# Editing an antibody Fv against a Brassica pectinesterase inhibitor domain: edits at a mixed helical surface

The difficulty with this site is that it is greasy and charged at once. The target is a pectinesterase inhibitor domain-containing protein from Brassica, a family that includes inhibitors of pectin-modifying enzymes. On its helices, F14 and M89 offer hydrophobic surface, but K10, E17, K21 and E88 sit among them, and a band of threonines (T81, T84, T85) runs nearby. Beside the helices is a small polar loop, N78 to D80. A binder has to bury the oily parts without stranding a charge.

The structures and the binding outcomes are all computed, not measured. Residues are numbered sequentially along each chain, so antibody numbers won't match Kabat or similar schemes.

Target sequence: MALAISQAEKTAVFVDETAKKDPTLKASFTECHKAYLAVVADLKSANVKLKLSPDTAHYDVRASNDKIRRVAELVGTNSDTASTTLKEMTMQMEKLLDLAAGAADAVDDDDENIHRRV

Starting Fv, VH then VL: VH: QVQLVQSGGEVKKPGASVKVSCKASGYTDDNDLISWVRQAPGQGLEWMGWILPSVEFTKYAQKVQGRVSMTIDTHTSTANMELRSLRSDDTAVYYCAKEPLISSGGTSSDYMDVWGQGTTVTVSS VL: DVVMTQSPLSLPVTLGQPASISCRSSQSLLDSNGNNYLSWFQQRPGQSPRRLIYKASNRDSGVPDRFSGSGSGTDFTLKISRVEAEDVGVYYCMQDRQLPYTFGGGTKVEIK

Here is the predicted structure of the unmutated complex.
Amino acid sequence: MALAISQAEKTAVFVDETAKKDPTLKASFTECHKAYLAVVADLKSANVKLKLSPDTAHYDVRASNDKIRRVAELVGTNSDTASTTLKEMTMQMEKLLDLAAGAADAVDDDDENIHRRV
Amino acid sequence: QVQLVQSGGEVKKPGASVKVSCKASGYTDDNDLISWVRQAPGQGLEWMGWILPSVEFTKYAQKVQGRVSMTIDTHTSTANMELRSLRSDDTAVYYCAKEPLISSGGTSSDYMDVWGQGTTVTVSS
Amino acid sequence: DVVMTQSPLSLPVTLGQPASISCRSSQSLLDSNGNNYLSWFQQRPGQSPRRLIYKASNRDSGVPDRFSGSGSGTDFTLKISRVEAEDVGVYYCMQDRQLPYTFGGGTKVEIK
Repeated sequence: MALAISQAEKTAVFVDETAKKDPTLKASFTECHKAYLAVVADLKSANVKLKLSPDTAHYDVRASNDKIRRVAELVGTNSDTASTTLKEMTMQMEKLLDLAAGAADAVDDDDENIHRRV
Repeated sequence: QVQLVQSGGEVKKPGASVKVSCKASGYTDDNDLISWVRQAPGQGLEWMGWILPSVEFTKYAQKVQGRVSMTIDTHTSTANMELRSLRSDDTAVYYCAKEPLISSGGTSSDYMDVWGQGTTVTVSS
Repeated sequence: DVVMTQSPLSLPVTLGQPASISCRSSQSLLDSNGNNYLSWFQQRPGQSPRRLIYKASNRDSGVPDRFSGSGSGTDFTLKISRVEAEDVGVYYCMQDRQLPYTFGGGTKVEIK
């Protein structure tokens, strides 16, 4: 969870700075920035919920997948270096979200199994 | 105004590791990619990968995936490339290069590369 | 991987005469926005590479106007309108349309 949040935060900063500096990318990267900020919010919410309401943490991690797919669509087939770099970071973020979803499911399942065993 | 100064040449045996440093002097933008490119004796250029310092995000060429690590020390403005399990065909001059990734206006005046002087790594038994 | 093929491998030229270097890619370097992601690099003897041309036809800052790039899709050309002694070296094309970035094999320019 912490690695995914940290990488999403850093990527959001990169995307925002790119949008401000490159007029040809401003429209697409502004929308990518909004998507990455939403991912950060979802993952921070999931991280809190793992302690307080584990059954809902999984939902927040999965909600981020749609936002990541939107980033992939927004950069599309662009081949400039900044779009290529964002595309690669976004593919890695997708893998981190899959790992985080698996971890959230394991925490929820472990709590249920422990209560049933007692 | 940016200059990239690389560490000195090294002689290594097969199976060893090498770490090449690349220090930036002058103002640098953490959103500029630092690429690593090597050149075997009498051969052409081969892209090895890059790091985006602001995110510490790396992408490696498949041929070196699993043997290479690219890192950045933002305190010293120093990029490092470590190549492990060296083979004789890793003998090359290793270059770091910095390219503006984010540029005002996106014009030709915003696109200028800066290369380090190169570091010769010799792998021999 | 995108294969980049340069020709000729060696190009002896007479000072003051034009020179032309060809680069061919195994896949189109043209994107949906009309950009060709092809760069040309110069490496003078004993020196690091230097980019001359990006996006097929745009000169980098400080590159003399005797250097020009042209082409689209899979076929690209670097031209030197009037070769000077300082132009001796090896010239590489590189594609940056997709990872991994790949270079051509190089063209050695020499003065006859």

In the starting model, VH covered the helices. D29 paired with target K21, K59 with target E88, and L52 and L101 both lay against target F14. VL handled the loop, mainly through Y37 and R97. This was the first baseline.

## VH S54D with VL N33T

S54, in CDR-H2, made only light contact with target K10 and F14. N33, in CDR-L1, hydrogen-bonded to target N78. This variant changed both, adding a negative charge in VH and a smaller polar side chain in VL.

Predicted binding was far weaker, so the baseline stood. The model no longer gave a dependable arrangement of the complex, so there were no new contacts to interpret, and the pair can't be separated here.

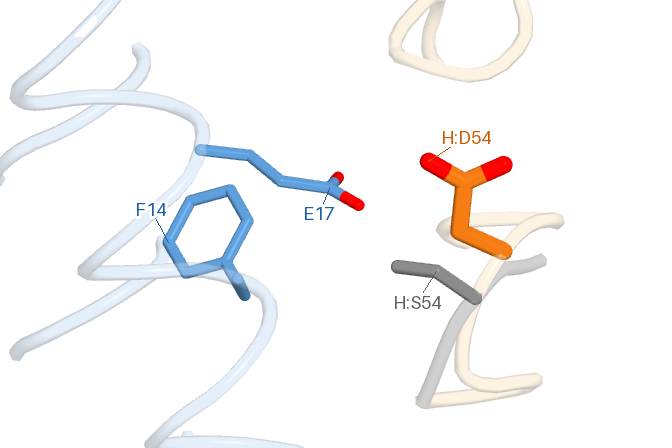
VH S54D near target F14 and E17, with the old side chain in gray, the new one in orange and the target's residues in blue. Only one of the repeated predictions is pictured each time, with dashes for its possible hydrogen bonds; the text goes by what most predictions agree on, which may be fewer bonds.

## VH N31L with VL R97L

N31, in CDR-H1, lay against target F14 and hydrogen-bonded to target E17. R97, in CDR-L3, packed against target S79 and hydrogen-bonded to it. Both became leucine.

Predicted affinity fell, and the baseline was kept. L31 still covered F14 and also reached E17 and K21, while L97 only grazed S79. Leucine's side chain can't hydrogen-bond, which probably cost something at both polar contacts, though the variant doesn't say which edit mattered more.

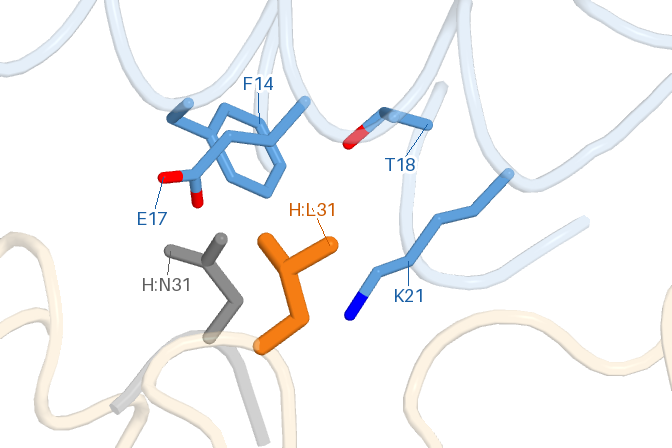
VH N31L with target F14, E17, T18 and K21.

## VH L52V

L52, in CDR-H2, packed against target F14 and M89. Valine is also hydrophobic, but shorter.

This single edit made predicted binding weaker, and L52 stayed. V52 lost both hydrophobic neighbours and had only a slight contact with T85. N31 also shifted from F14 and E17 to K21. The likely reason is size: valine seems too short to fill this spot.

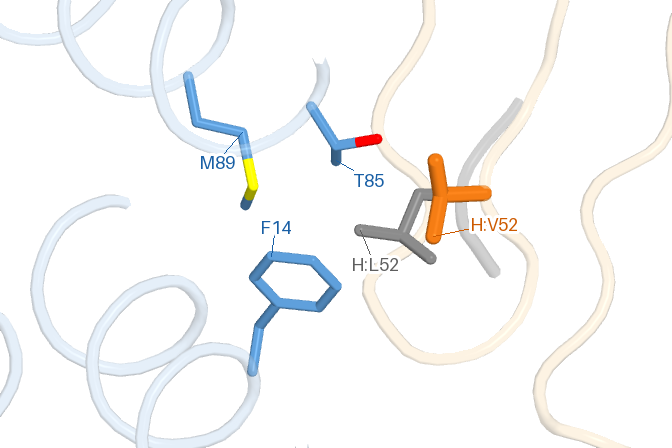
VH L52V with target F14, T85 and M89.

## VH L52F with VH G105S

The same leucine was next made larger, and G105 in CDR-H3, which lightly touched target K21 and P23, became serine.

The predicted loss was large, and neither edit was carried forward. No reliable pose came out of the model. Phenylalanine may be too bulky between F14 and M89, but G105S changed at the same time, so that remains a suspicion.

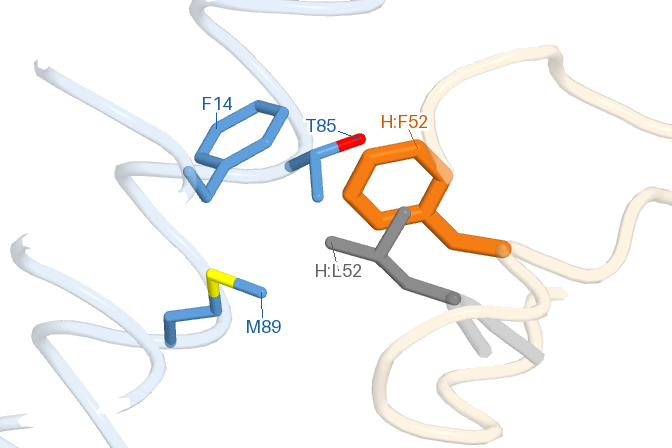
VH L52F with target F14, T85 and M89.

## VH N31T with VH L101Y

N31 still had its contacts with target F14 and E17. L101, in CDR-H3, packed against target F14, T81 and A82. The edits put threonine at 31 and tyrosine at 101.

Predicted affinity dropped sharply, leaving the baseline as it was. Again the modelled complex was too uncertain for its contacts to be read. Tyrosine is bulkier and more polar than leucine, which may not suit the F14 and A82 surface, but the N31T edit could equally be involved.

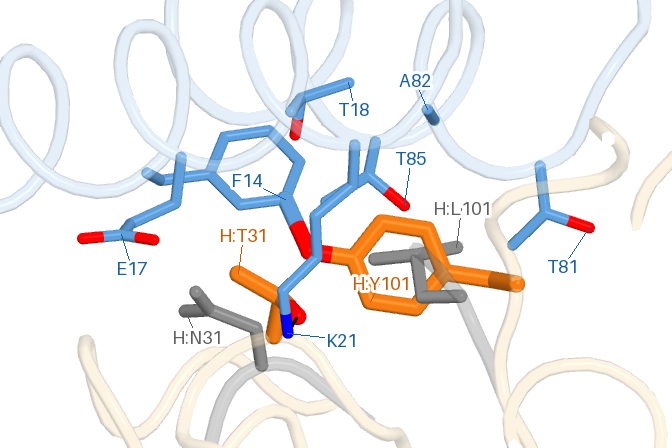
VH N31T and L101Y with target F14, E17, T18, K21, T81, A82 and T85.

## VL Y37A

Y37, in CDR-L1, packed against target S79 and D80, and its side chain hydrogen-bonded to the backbone of D80. Alanine removed nearly all of that side chain.

On its own, this edit made predicted binding far weaker, so Y37 remained. The model lost its confident placement of the binder. The simplest inference is that alanine can supply neither the aromatic surface nor the hydrogen bond.

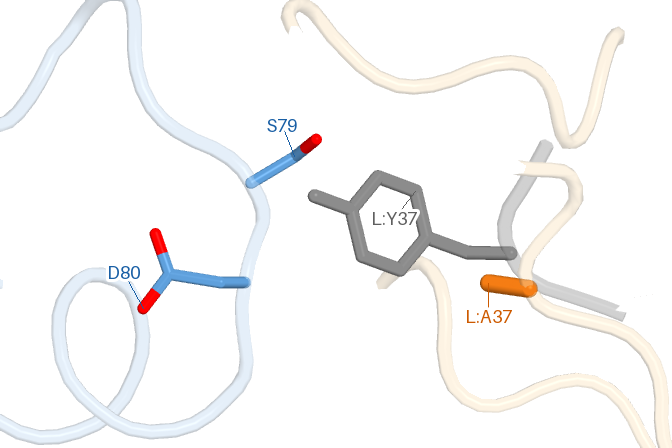
VL Y37A with target S79 and D80.

## VH E99Q

E99, in CDR-H3, had only a light contact with target T81. Glutamine is close to it in size but carries no charge.

Predicted binding was stronger, and E99Q became part of the baseline. Q99 touched T81 just as lightly as before, so the contacts don't account for the gain. Losing a negative charge that had no basic partner on the target may have helped.

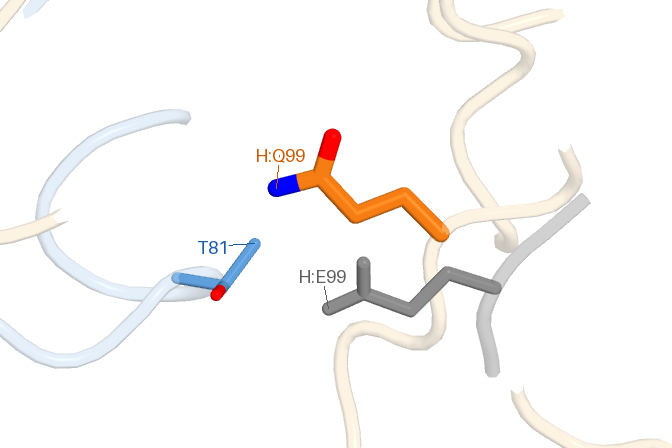
VH E99Q with target T81.

## VH L33S

L33, in CDR-H1, sat at the edge of things, lightly touching target T81 and T85. Serine is smaller and polar.

The predicted result was a large loss, and the edit was dropped. No trustworthy pose remained to compare. That is a heavy penalty for a residue with such slight contact. Loss of hydrophobic bulk is the plausible cause, although the target contacts alone don't explain its size.

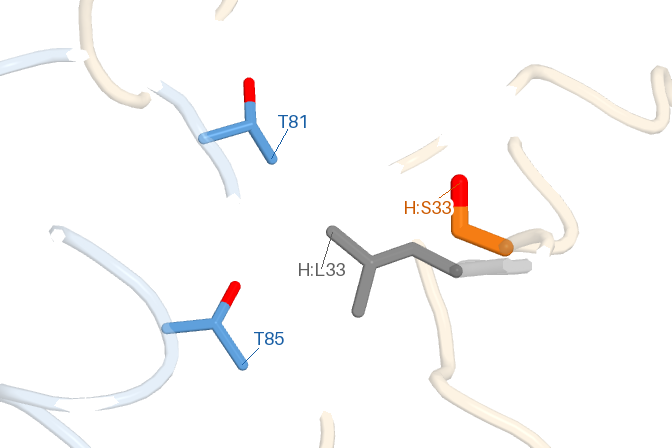
VH L33S with target T81 and T85.

## VH S104E with VL L99H

S104, in CDR-H3, lightly touched target K21, D22 and P23. L99, in CDR-L3, packed against target T84 and E88. They became glutamate and histidine.

Predicted affinity was lower, and the baseline didn't change. E104 packed against T24 instead of pairing with K21, H99 held no steady contact, and L52 let go of M89. Trading leucine for a more polar ring probably weakened the packing at 99, but the share due to S104E is unknown.

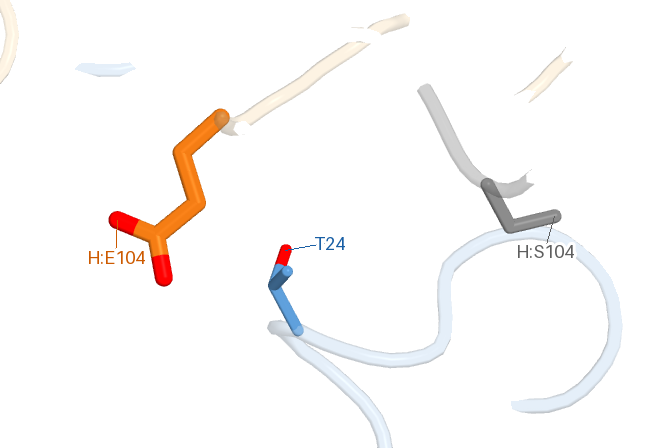
VH S104E near target T24, with the old binder laid onto the new pose.

## VH I102N

I102, in CDR-H3, packed against target K21 and D22. Asparagine replaced this hydrophobic side chain with a polar one.

The variant was predicted to bind more weakly, so I102 was retained. N102 did gain a hydrogen bond to D22, and contacts with T85 and T81 appeared elsewhere. Against that, N31 lost F14, L52 lost M89 and VL L99 lost T84. One new polar contact apparently didn't repay the lost hydrophobic packing.

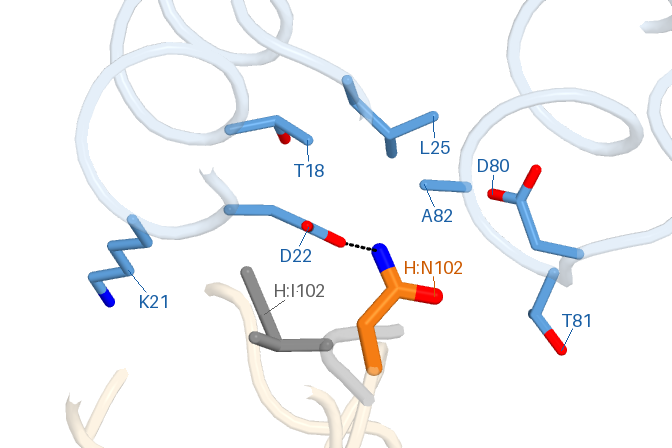
VH I102N with target T18, K21, D22, L25, D80, T81 and A82.

## VL R97K

R97 was hydrogen-bonded to target S79 in the baseline. Lysine keeps the positive charge but has a different, slimmer end group.

Predicted affinity rose, and K97 was carried forward. Curiously, K97 only brushed S79 in the model and the hydrogen bond was gone. The contacts therefore don't explain the improvement; all that can be said is that the positive charge was preserved.

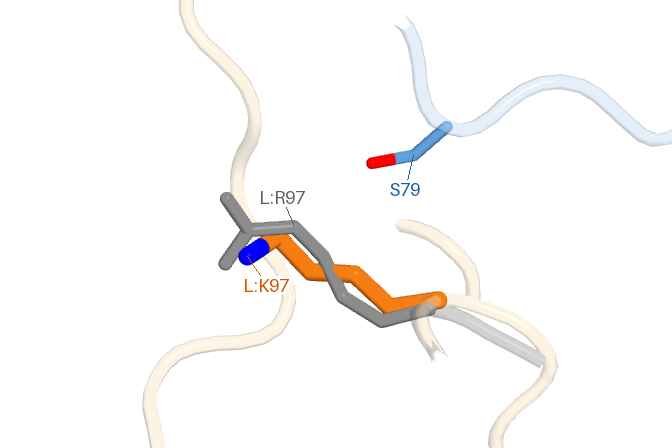
VL R97K with target S79.

## VH N31D with VH L101V

N31 again packed against target F14 and hydrogen-bonded to E17, while L101 covered F14, T81 and A82. This variant paired a negative charge at 31 with a shorter hydrophobic residue at 101.

Predicted binding was essentially unchanged, and the baseline kept N31 and L101. D31 formed a salt bridge with K21 but also sat close to E17, which has the same charge. V101 kept all of the old packing, and the backbone of VL K97 hydrogen-bonded to S79. Attraction to K21 and repulsion from E17 may roughly have cancelled.

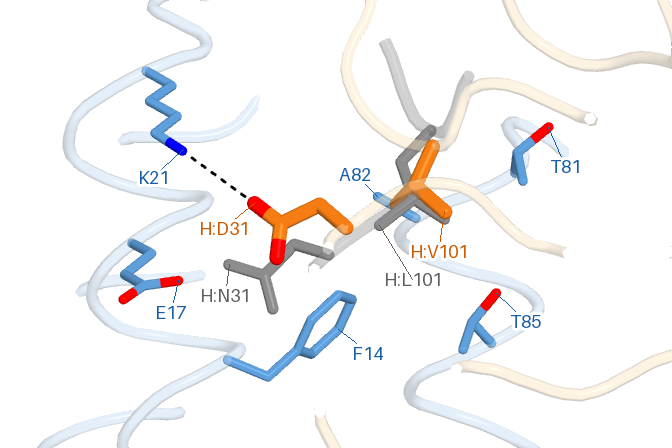
VH N31D and L101V with target F14, E17, K21, T81, A82 and T85.

## VH D110G with VH Y111G

D110 and Y111, late in CDR-H3, had no steady contact with the target. Both were cut back to glycine.

Predicted binding came out stronger, and the two glycines joined the baseline. G110 lightly touched T81 and G111 touched nothing steadily. Elsewhere, Q99 now packed against T81, and VL D31 and K97 against S79, though VL L99 lost T84. Glycine's small size and flexibility may have let the loop settle differently, but the edits weren't tested apart.

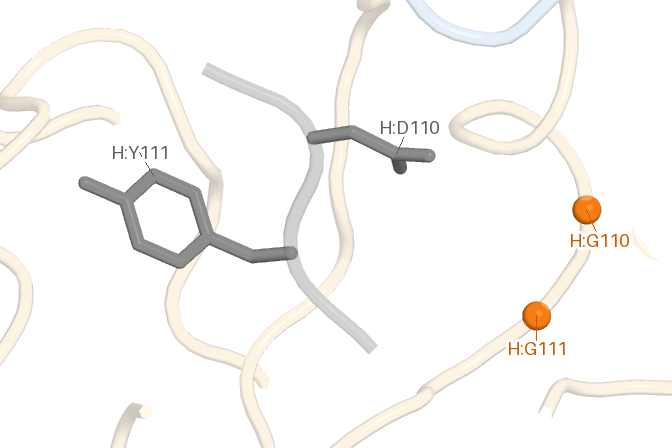
VH D110G and Y111G, with the old binder laid onto the new pose and no target residue close enough to be drawn.

## VL N33T with VL L99M

N33T returned, this time alongside a methionine at 99. N33 hydrogen-bonded to target N78, and L99 packed against target E88.

The prediction favored this variant, with stronger binding, and both edits were adopted. T33 had no steady contact, so the N78 hydrogen bond was lost. M99 packed against T84 as well as E88, while VH W50 gained E88 and V55 gained F14. Methionine's long, flexible side chain is a reasonable explanation for the wider packing, but the effect of N33T is not isolated.

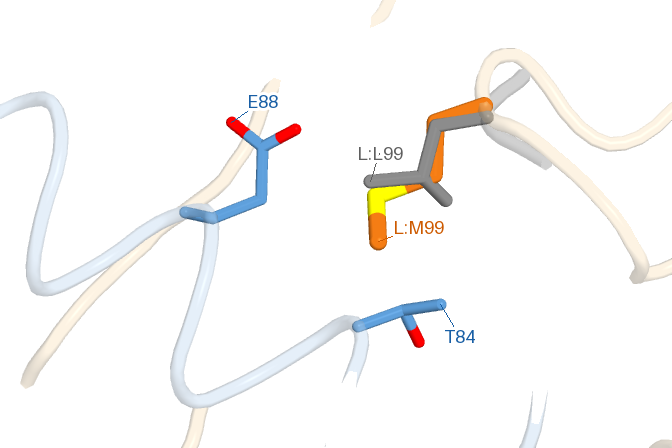
VL L99M with target T84 and E88.

## VH Q99N with VH P100N

Q99, from the earlier edit, and P100 beside it in CDR-H3 each made light contact with target T81. Both became asparagine.

Predicted affinity fell, and Q99 and P100 were kept. N99 still grazed T81, N100 had no steady contact, and V55 lost F14. Asparagine is shorter than glutamine and lacks proline's rigidity, so either change could have disturbed the loop.

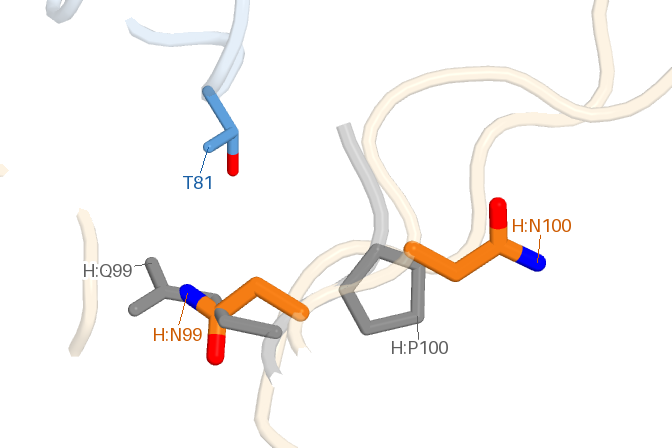
VH Q99N and P100N with target T81.

## The best design

The best design was therefore the one carrying VH E99Q, D110G and Y111G with VL N33T, R97K and L99M. Its predicted binding was far stronger than that of the start, and its modelled interface was confident.

Final Fv, VH then VL: VH: QVQLVQSGGEVKKPGASVKVSCKASGYTDDNDLISWVRQAPGQGLEWMGWILPSVEFTKYAQKVQGRVSMTIDTHTSTANMELRSLRSDDTAVYYCAKQPLISSGGTSSGGMDVWGQGTTVTVSS VL: DVVMTQSPLSLPVTLGQPASISCRSSQSLLDSTGNNYLSWFQQRPGQSPRRLIYKASNRDSGVPDRFSGSGSGTDFTLKISRVEAEDVGVYYCMQDKQMPYTFGGGTKVEIK

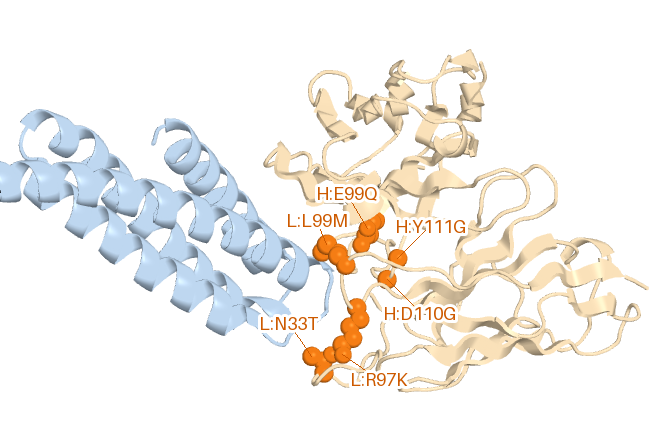
The whole final complex, with the target in pale blue, the binder in pale orange and the side chains that differ from the start as orange spheres.

## What this target wants from a binder

The predictions favor a hydrophobic VH core of exact size. Leucine at 52 suited F14 and M89, valine was too little, and phenylalanine failed in company with G105S. L33 and I102 should stay hydrophobic, since a polar replacement alone hurt at each. Position 101 looks more forgiving: valine was tolerated alongside N31D, while tyrosine failed alongside N31T.

Around that core, polarity has to match its surroundings. N31 suits the spot between F14 and E17; aspartate there was neutral in its pair, and leucine and threonine appeared only in losing pairs. D29 with K21 and K59 with E88 are sensible charge pairs to keep, though neither was tested.

On the VL side, keep the tyrosine at 37 for the S79 and D80 loop. Lysine was favored over arginine at 97, for reasons the contacts don't show. At 99, a flexible hydrophobic side chain looks best for T84 and E88, and histidine looks poor, though both came with other edits.

In CDR-H3, avoid an unpartnered negative charge at 99, where glutamine was preferred. Glycines at 110 and 111 were favored as a pair. Be wary of S54D too: its partner N33T later appeared in a favored variant, which casts suspicion on the aspartate without proving it.